# Fitting a nanobody to an antibiotic biosynthesis monooxygenase

The surface this nanobody covers is mostly helical, with a neighbouring loop and a short piece of strand along one side. It mixes charged, polar and oily side chains, and it belongs to an antibiotic biosynthesis monooxygenase from a Deltaproteobacteria bacterium.

The target sequence: MIRVIIERKVASAMELAFHQATKRARIGAIAMDGYLGGETLRDVENHHHYIIISTWKSLGHWHQWLDSEERQQLDMELLPCLEEPESFTVTELV

The starting nanobody: EVQLVESGGGLVQPGGSLRLSCAASGSLFGVVQVAWYRQAPGKGRELVAGILSDGRTVYADSVKGRFTISRDNAKNTLYLQMNSLRPEDTAVYYCAFVFEDVDTYSGYAYWGQGTLVTVSS

The predicted pose of the binder on its target:
């Protein structure tokens, strides 16, 4: 089991587009083999800073999601919404 | 570094057609996706059409069946054929060439300056 910590800085004019795209992508991720859950969190001191925790059975399942048509479409939809490239931190329980 | 120049915009009546071009110059090594975006007055920039890393195409629901994205690799040019244009298609259209940072799996992009499409009777 792995948890991917995703950080996104959302442009102020693009919050609606950001939420619409991520909602659609979550529907796609839920349908993927190995998806275990997700949470979307917003930094209380910076409302443009979002943290997503995405949980998967394995690193292989996460990579299959990244290569999917749905995830690639999300990347293209997010591009104008983000102030900088998103970041990933892939973690495991210790 | 990559520079992108869009062309082909203009004024057209509803039901008309336009073909947009995006000429890329510079090194395209590492390009993984190419796409057209649009920004209507008072709205955010949205994806119109894209070519995925494996060559498959995606389209916004509002343009499916009317718009066709294509590329000419010999000319380093991305195209958008727009048919059956509607007033709602009025926007500045931007092309983007997306590169992948292999260390972070995050993409970054170069953008053109945009070309205006106006659909009005």
């Amino acid at each position: 089991m792995i948890r991917v910590i995703i950080e996104r800085k959302v442009a102020s004019a693009m919050e609606l587009a950001f939420h619409q795209a991520t909602k659609r992508a979550r529907i796609g991720a839920i349908a993927m083999d190995g998806y275990l859950g997700g949470e979307t969190l917003r930094d209380v001191e910076n409302h443009h800073h979002y943290i997503i925790i995405s949980t998967w059975k394995s690193l292989g399942h996460w990579h299959q999601w990244l290569d999917s048509e749905e995830r690639q479409q999300l990347d293209m939809e997010l591009l104008p919404c983000l102030e900088e490239p998103e970041s990933f931190t892939v973690t495991e329980l210790v | 570094e990559v520079q992108l120049v869009e062309s082909g915009g203009g004024l057209v009546q509803p039901g008309g057609s336009l073909r947009l071009s995006c000429a890329a110059s510079g090194s395209l090594f590492g390009v993984v996706q190419v796409a057209w975006y649009r920004q209507a007055p008072g709205k955010g920039r949205e994806l119109v059409a894209g070519i995925l890393s494996d060559g498959r195409t995606v389209y916004a629901d509002s343009v499916k069946g009317r718009f066709t994205i294509s590329r000419d690799n010999a000319k380093n040019t991305l195209y958008l054929q727009m048919n059956s244009l509607r007033p709602e298609d009025t926007a500045v259209y931007y092309c983007a060439f997306v590169f992948e940072d292999v260390d972070t799996y995050s993409g970054y992009a170069y953008w053109g300056q945009g070309t205006l499409v106006t659909v009005s009777s």

Every structure and outcome here comes from computation, with nothing measured by experiment. Each candidate is built on the running best and compared with it. Residues are numbered sequentially along each chain, not by an antibody scheme, and CDR1, CDR2 and CDR3 are the nanobody's variable loops.

## Candidate 1: p.Val32Ile and p.Asp54Tyr

The binder's Val32 in CDR1 grows to isoleucine, and its acidic Asp54 in CDR2 becomes tyrosine. Neither has known contacts, since the model cannot reliably place the starting nanobody. The candidate scores below the start. Its placement is also uncertain, and the effects of the two substitutions cannot be separated.

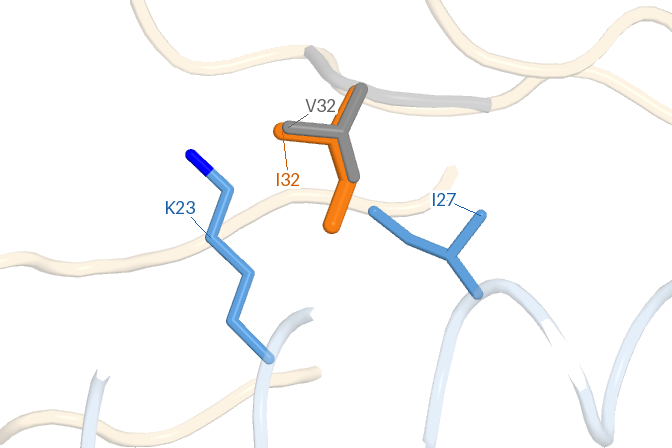
The p.Val32Ile site with the old binder overlaid on the new pose, showing the old side chain in gray, the new in orange, and target Lys23 and Ile27 in blue. Only one of the repeated predictions is pictured each time, with dashes for its possible hydrogen bonds; the text follows the consensus of the predictions, so the two can differ.

## Candidate 2: p.Ser106Asp

Aspartate brings a negative charge to CDR3 in place of Ser106, which has no established partner. This candidate is less likely to bind than the start, by the model. No dependable binding geometry emerges to explain why.

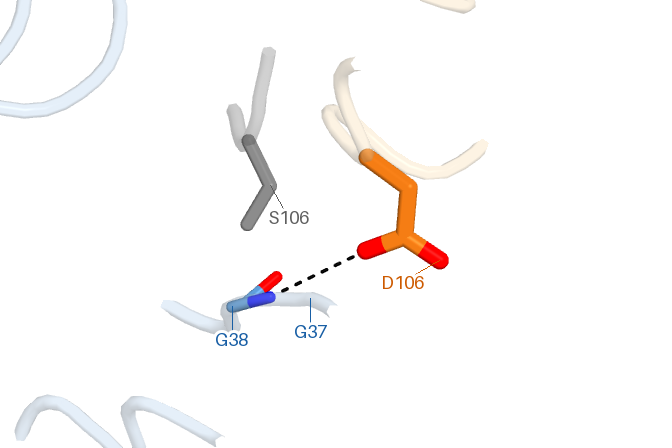
The p.Ser106Asp site beside target Gly37 and Gly38, with the old binder overlaid on the new pose.

## Candidate 3: p.Arg56Ser

In CDR2, the long, positive Arg56, whose contacts are likewise unknown, shrinks to serine. The result scores below the start. The docking remains unsettled, so the drop cannot be traced to a lost interaction.

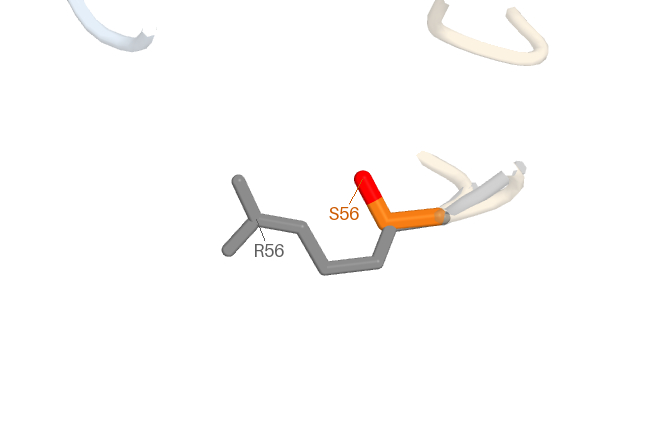
An overlay of the old binder on the new pose at p.Arg56Ser, with no target residue close enough to draw.

## Candidate 4: p.Phe29Glu

The aromatic Phe29 in CDR1, also without a known partner, becomes a charged glutamate. By the model, binding is less likely. Again there is no trustworthy complex to interpret, and the start remains the running best.

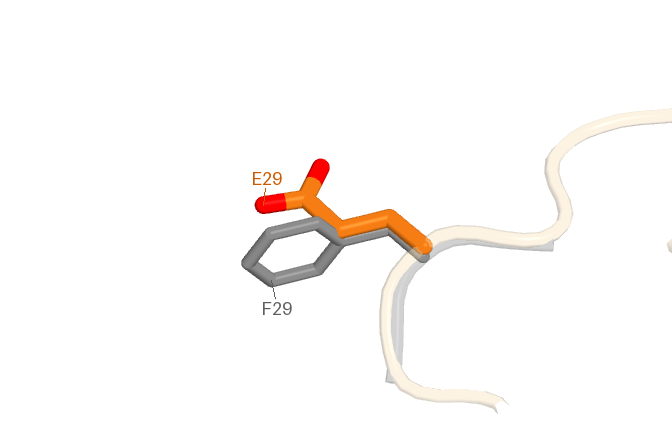
The old binder laid onto the new pose at p.Phe29Glu, with no target residue in drawing range.

## Candidate 5: p.Glu100Arg

This substitution reverses the charge at CDR3's Glu100, for which no contacts can be assigned. The candidate scores far above the start and becomes the running best.

Arg100 forms a salt bridge, a pairing of opposite charges, with target Asp75, although it also lies near the positive target Arg71. A glutamate here would probably be repelled by Asp75, whereas arginine may give the loop an anchor.

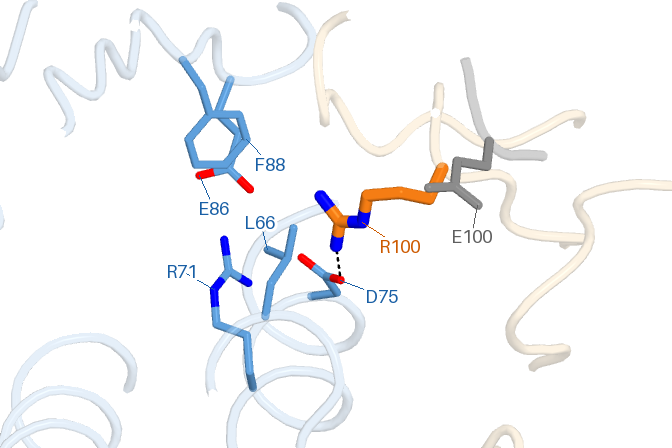
The p.Glu100Arg substitution among target Leu66, Arg71, Asp75, Glu86 and Phe88.

## Candidate 6: p.Tyr108Phe

Tyr108 in CDR3, which only grazes target Pro85, loses its hydroxyl group. The candidate scores below the running best.

Phe108 rests against Pro85, binder Trp111 meets target Pro80, and binder Gln33 hydrogen-bonds to the backbone of target Gln72. However, binder Leu52 leaves target Met76. That loss, or the removal of a polar group from the ring, may outweigh the gains.

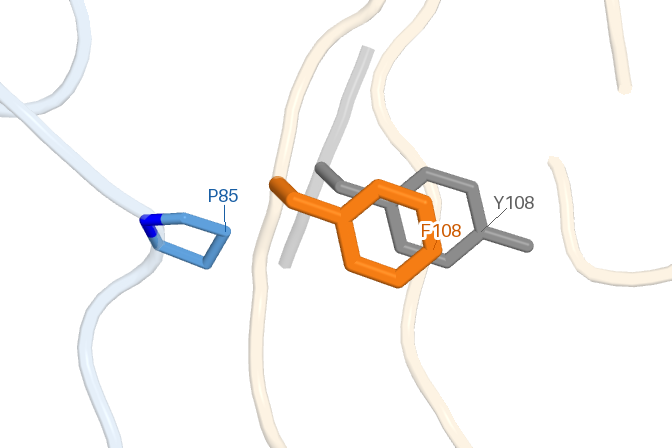
The p.Tyr108Phe substitution next to target Pro85.

## Candidate 7: p.Gly50Leu and p.Ala109Phe

Two small residues grow together: Gly50 in CDR2, which brushes target Met76, and Ala109 in CDR3, which brushes target Leu79. The model rates this candidate less likely to bind.

Leu50 packs against target Gln73 and Met76, and Phe109 against Met76, Leu79 and Pro80. Meanwhile, binder Leu47 and Leu52 lose Met76, and binder Tyr37 loses Pro80. The added bulk seems to displace existing packing, though neither substitution can be blamed alone.

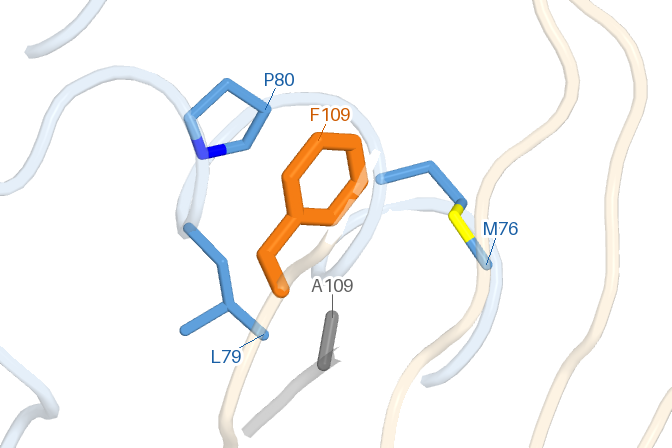
The p.Ala109Phe substitution with target Met76, Leu79 and Pro80.

## Candidate 8: p.Arg100Gly

Glycine removes the side chain of binder Arg100, which pairs with target Asp75 and sits near target Arg71. The candidate scores far below the running best.

Gly100 makes no lasting contact, binder Tyr105 loses target Trp62 and His63, and binder Gln33 loses target Gln72. With glutamate and glycine both faring poorly, the earlier gain probably reflects what arginine supplies, beyond the removal of a negative charge.

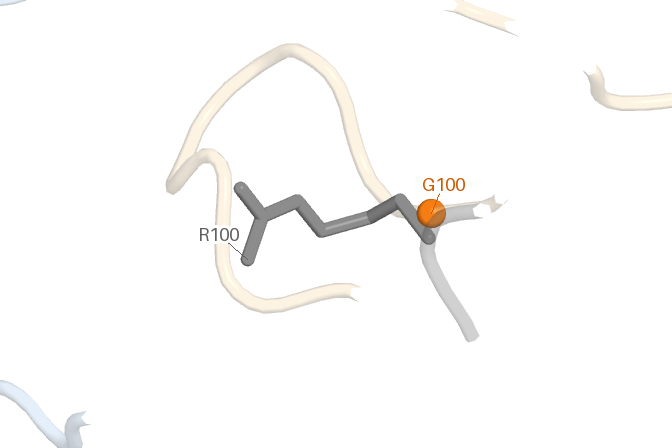
The p.Arg100Gly site with the old binder overlaid on the new pose and no target residue near enough to show.

## Candidate 9: p.Val102Pro

Val102 in CDR3 has no consistent contact with the target and is replaced by proline. This candidate is far less likely to bind, by the model.

Pro102 finds no partner either, but binder Tyr105 loses target Trp62 and His63, and binder Leu52 loses target Glu69. Proline restricts the backbone and lacks an amide hydrogen, so it may distort the loop that positions other side chains.

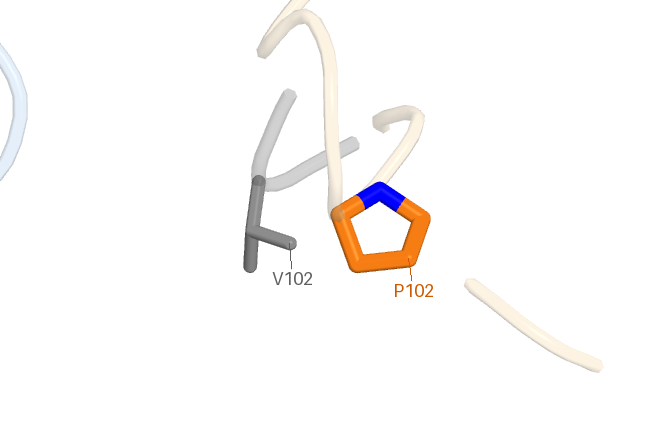
The p.Val102Pro substitution, with no target residue close enough to draw.

## Candidate 10: p.Tyr105Asp

Tyr105 in CDR3 lies against target Trp62, His63, Leu66, Phe88 and Val90, and hydrogen-bonds to His63. With aspartate in its place, the candidate scores about level with the running best, which keeps tyrosine.

Asp105 hydrogen-bonds to Trp62 and His63 while still touching Leu66 and Phe88, and binder Arg100 is no longer close to target Arg71. These polar changes may compensate for the missing ring.

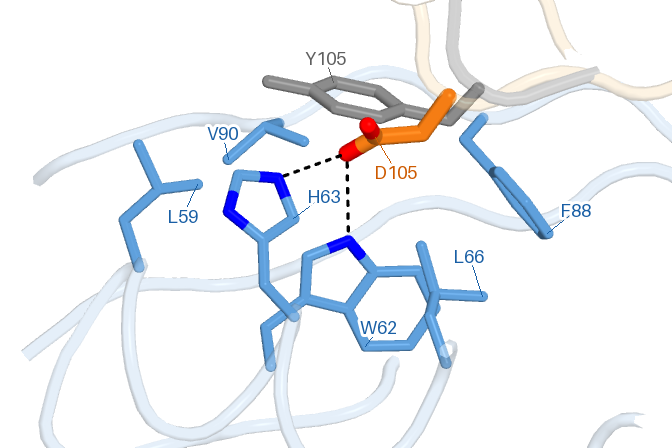
The p.Tyr105Asp substitution among target Leu59, Trp62, His63, Leu66, Phe88 and Val90.

## Candidate 11: p.Tyr105Gly

The same Tyr105, with its broad packing and its bond to target His63, now becomes glycine. The candidate scores below the running best. Gly105 manages only a glancing contact with target Phe88. Taken with the aspartate result, this suggests that the position needs a side chain able to pack and hydrogen-bond, though not necessarily an aromatic one.

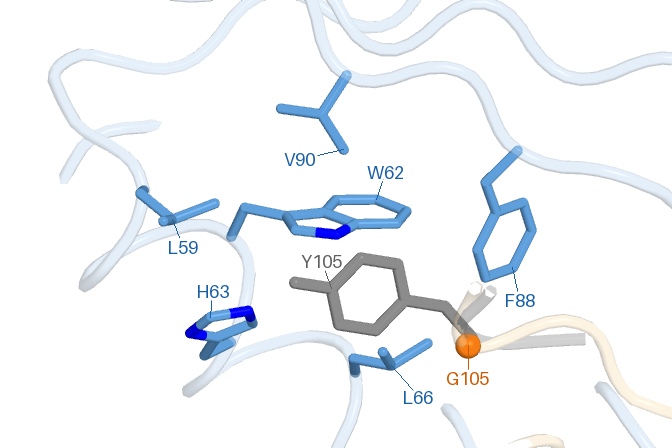
The p.Tyr105Gly substitution with target Leu59, Trp62, His63, Leu66, Phe88 and Val90.

## Candidate 12: p.Val32Ile

Val32 in CDR1, lightly touching target Gln72, gains one carbon. The candidate is more likely to bind, by the model, and Ile32 joins Arg100 in the running best.

Ile32 only skims target Gln72 and Asp75, so the benefit may be indirect. Binder Arg100 moves clear of target Arg71, gaining a salt bridge to target Asp67 and a hydrogen bond to the backbone of Leu66, although binder Tyr105 loses target Trp62 and His63. Candidate 1 also carries this substitution, but alongside p.Asp54Tyr and without Arg100, so context appears to matter.

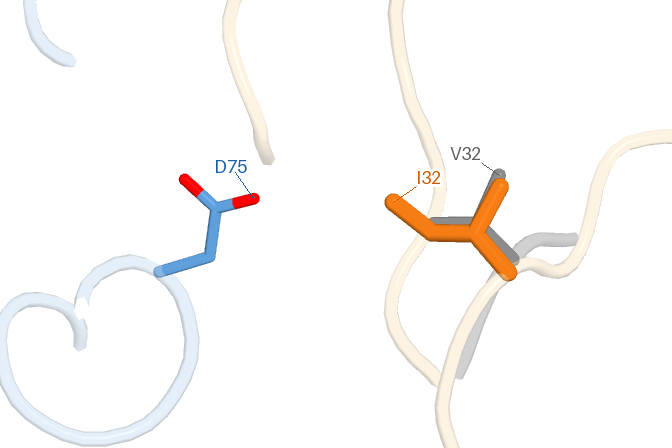
The p.Val32Ile substitution near target Asp75.

## Candidate 13: p.Ser106Asn

Binder Ser106, which hydrogen-bonds to the backbone of target Glu86, becomes the larger asparagine. The result scores below the running best.

Asn106 touches target Ser87 and bonds to the backbone of Phe88 instead. Binder Tyr105 loses Phe88, and Arg100 loses its bridge to target Asp67. Reaching further along the strand may pull CDR3 out of position.

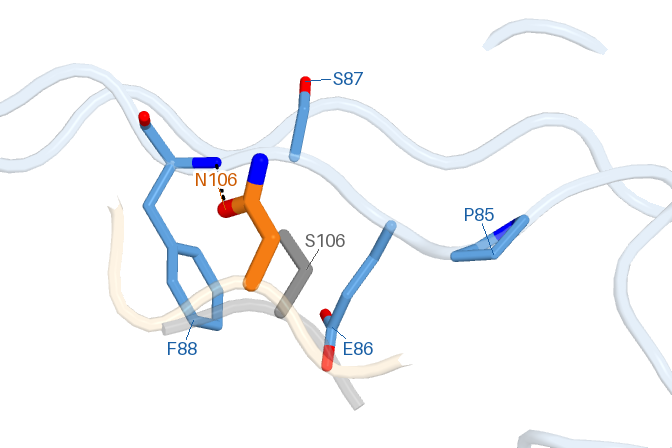
The p.Ser106Asn substitution alongside target Pro85, Glu86, Ser87 and Phe88.

## Candidate 14: p.Gln33Ala

Gln33 in CDR1 sits against target Gln72 and Met76, and is trimmed to alanine. By the model, the candidate is far less likely to bind.

Ala33 keeps only Met76. Binder Leu52 slips from target Glu69 and Gln72 to Gln73, binder Ala109 loses target Leu79, and binder Asp54 approaches the similarly charged Glu69. Glutamine's reach probably helps keep the nanobody aligned on the helix.

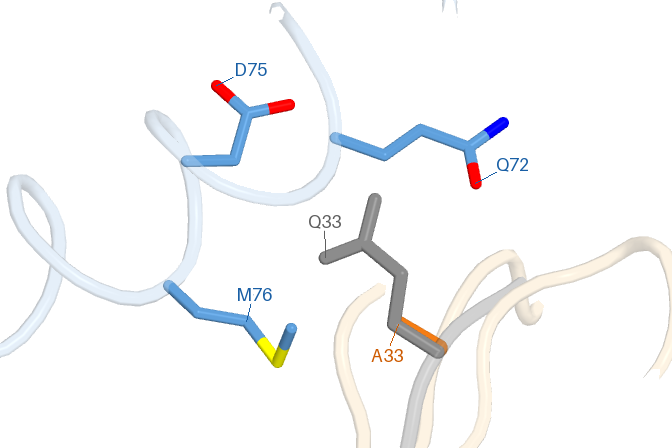
The p.Gln33Ala substitution facing target Gln72, Asp75 and Met76.

## Candidate 15: p.Tyr108His

Histidine replaces binder Tyr108, now in faint contact with target Leu79 and Pro85. The candidate is about as likely to bind, by the model, and tyrosine stays.

His108 settles against Pro85, while binder Trp111 loses Leu79. Since phenylalanine also reaches Pro85 yet scores lower, a polar ring may matter more than closer packing, although the two are tested on different running bests.

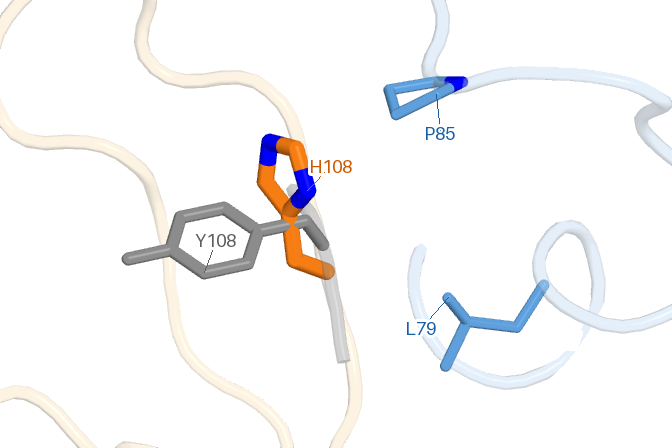
The p.Tyr108His substitution beside target Leu79 and Pro85.

## Candidate 16: p.Thr104Tyr

Thr104 in CDR3, just within reach of target Phe88, becomes a bulky tyrosine. This candidate scores below the running best.

The ring finds no stable partner. Binder Arg100 loses its links to target Leu66 and Asp67, and binder Gln33 comes off target Gln72. The larger residue may disturb the loop while adding nothing of its own.

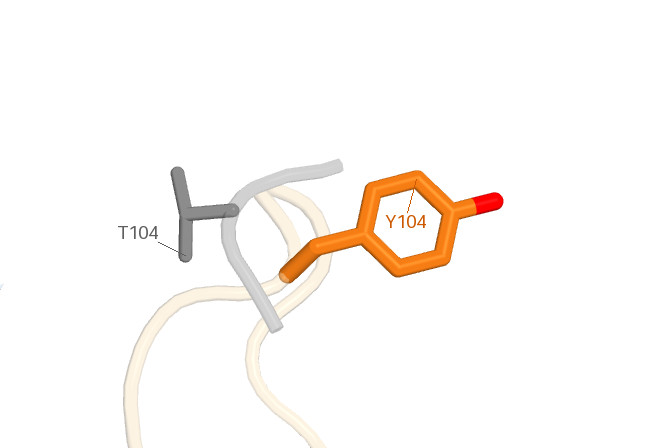
The p.Thr104Tyr substitution, with no target residue in drawing range.

## Candidate 17: p.Ala109Lys

Binder Ala109, nestled against target Leu79, becomes a long, positive lysine. The candidate scores far below the running best.

Lys109 still touches Leu79 but makes no salt bridge. Binder Arg100 loses target Asp75 and the Leu66 backbone, and Ser106 loses its bond to target Glu86. Fitting a large, charged residue against this oily spot probably shifts the rest of CDR3.

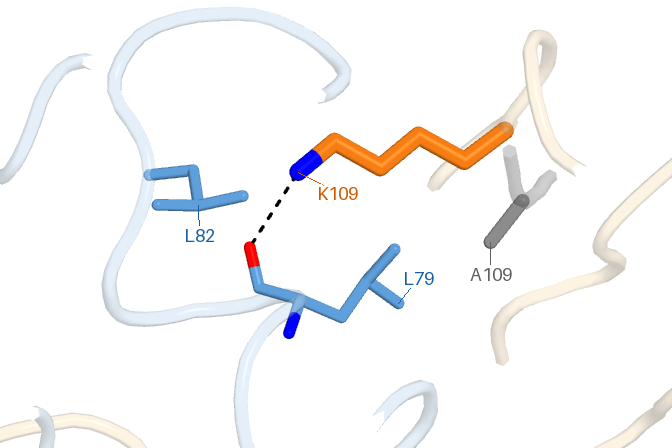
The p.Ala109Lys substitution with target Leu79 and Leu82.

## Candidate 18: p.Val98Ile

Val98 in CDR3 also rests on target Leu79, and is lengthened to isoleucine. The model finds this candidate more likely to bind, and it becomes the running best.

Ile98 spans both Met76 and Leu79 of the target. Binder Tyr105 regains target Trp62 and His63, while Arg100 gives up its links to target Leu66 and Asp67. The extra carbon plausibly fills a hydrophobic gap without crowding its neighbours.

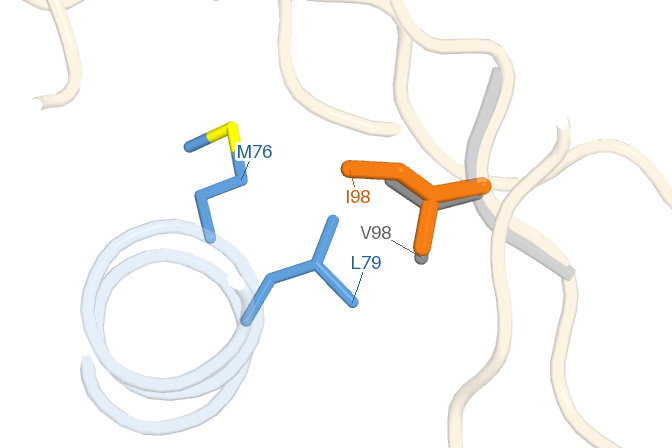
The p.Val98Ile substitution against target Met76 and Leu79.

## Candidate 19: p.Asp54Tyr and p.Gly107Lys

Asp54 in CDR2, close to the negative target Glu69, becomes tyrosine, while Gly107 in CDR3, grazing target Pro85, becomes lysine. The candidate scores above the running best, and both substitutions are kept.

Tyr54 lightly touches target Asp67 and Gln72. Lys107 takes over the salt bridge to target Asp75, and Arg100 pairs with Asp67 instead. Binder Gln33 gains a bond to the Gln72 backbone, while Tyr105 again loses target Trp62 and His63. Reduced repulsion, the added charge pair or both could explain the gain, since neither substitution is tested alone.

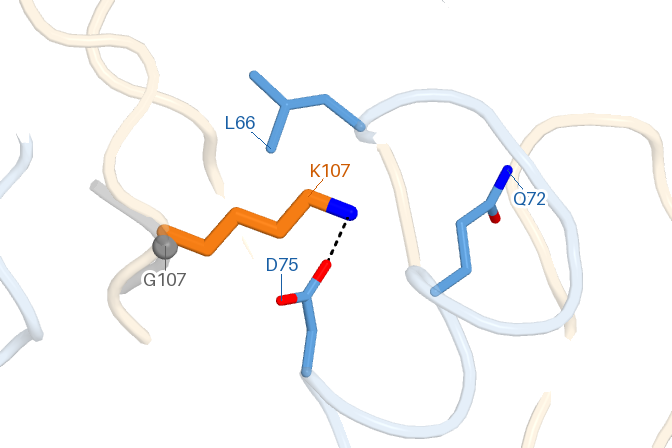
The p.Gly107Lys substitution with target Leu66, Gln72 and Asp75.

## The resulting nanobody

Candidate 19 is the overall best, carrying p.Val32Ile, p.Asp54Tyr, p.Val98Ile, p.Glu100Arg and p.Gly107Lys. It scores far above the start, and its interface is predicted with confidence.

Its sequence: EVQLVESGGGLVQPGGSLRLSCAASGSLFGVIQVAWYRQAPGKGRELVAGILSYGRTVYADSVKGRFTISRDNAKNTLYLQMNSLRPEDTAVYYCAFIFRDVDTYSKYAYWGQGTLVTVSS

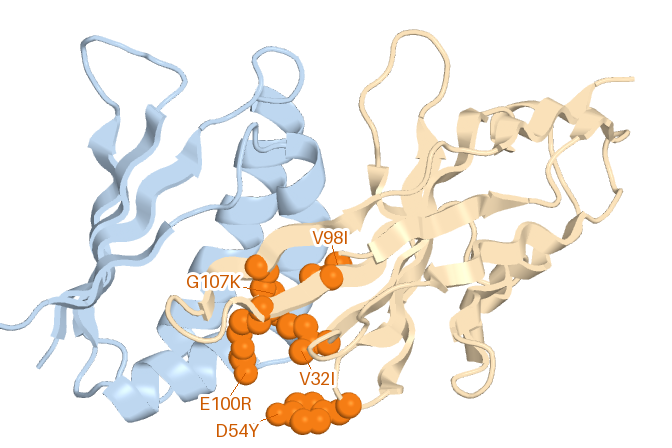
The whole final complex, with the target in pale blue, the binder in pale orange and the side chains that differ from the start as orange spheres.

## What this target wants from a binder

The predictions favor long, positive side chains facing the target's acidic residues. Binder Arg100, the best supported, pairs with target Asp67, while Lys107 pairs with Asp75 and Arg56 with Glu69.

They also favor a close hydrophobic fit over target Met76, Leu79 and Pro80. The binder supplies it through Ile98, Leu52 and the small Ala109, with further packing from framework Tyr37, Arg45 and Leu47.

Polar side chains of suitable length complete the modelled interface. Binder Gln33 and Ser53 hydrogen-bond to target Gln72, and the short Ser106 bonds to the backbone of target Glu86. Binder position 105 accepts tyrosine or aspartate against target His63, Leu66 and Phe88, and position 108 accepts tyrosine or histidine beside target Pro85. Isoleucine is preferred at binder position 32 once Arg100 is present.

The predictions argue against stripping the binder's side chains at 33, 100 or 105, placing proline at 102 or lysine at 109, and adding bulk at 104, at 106, or at 50 and 109 together. A new contact can cost several existing ones, so each substitution is best judged across the whole interface.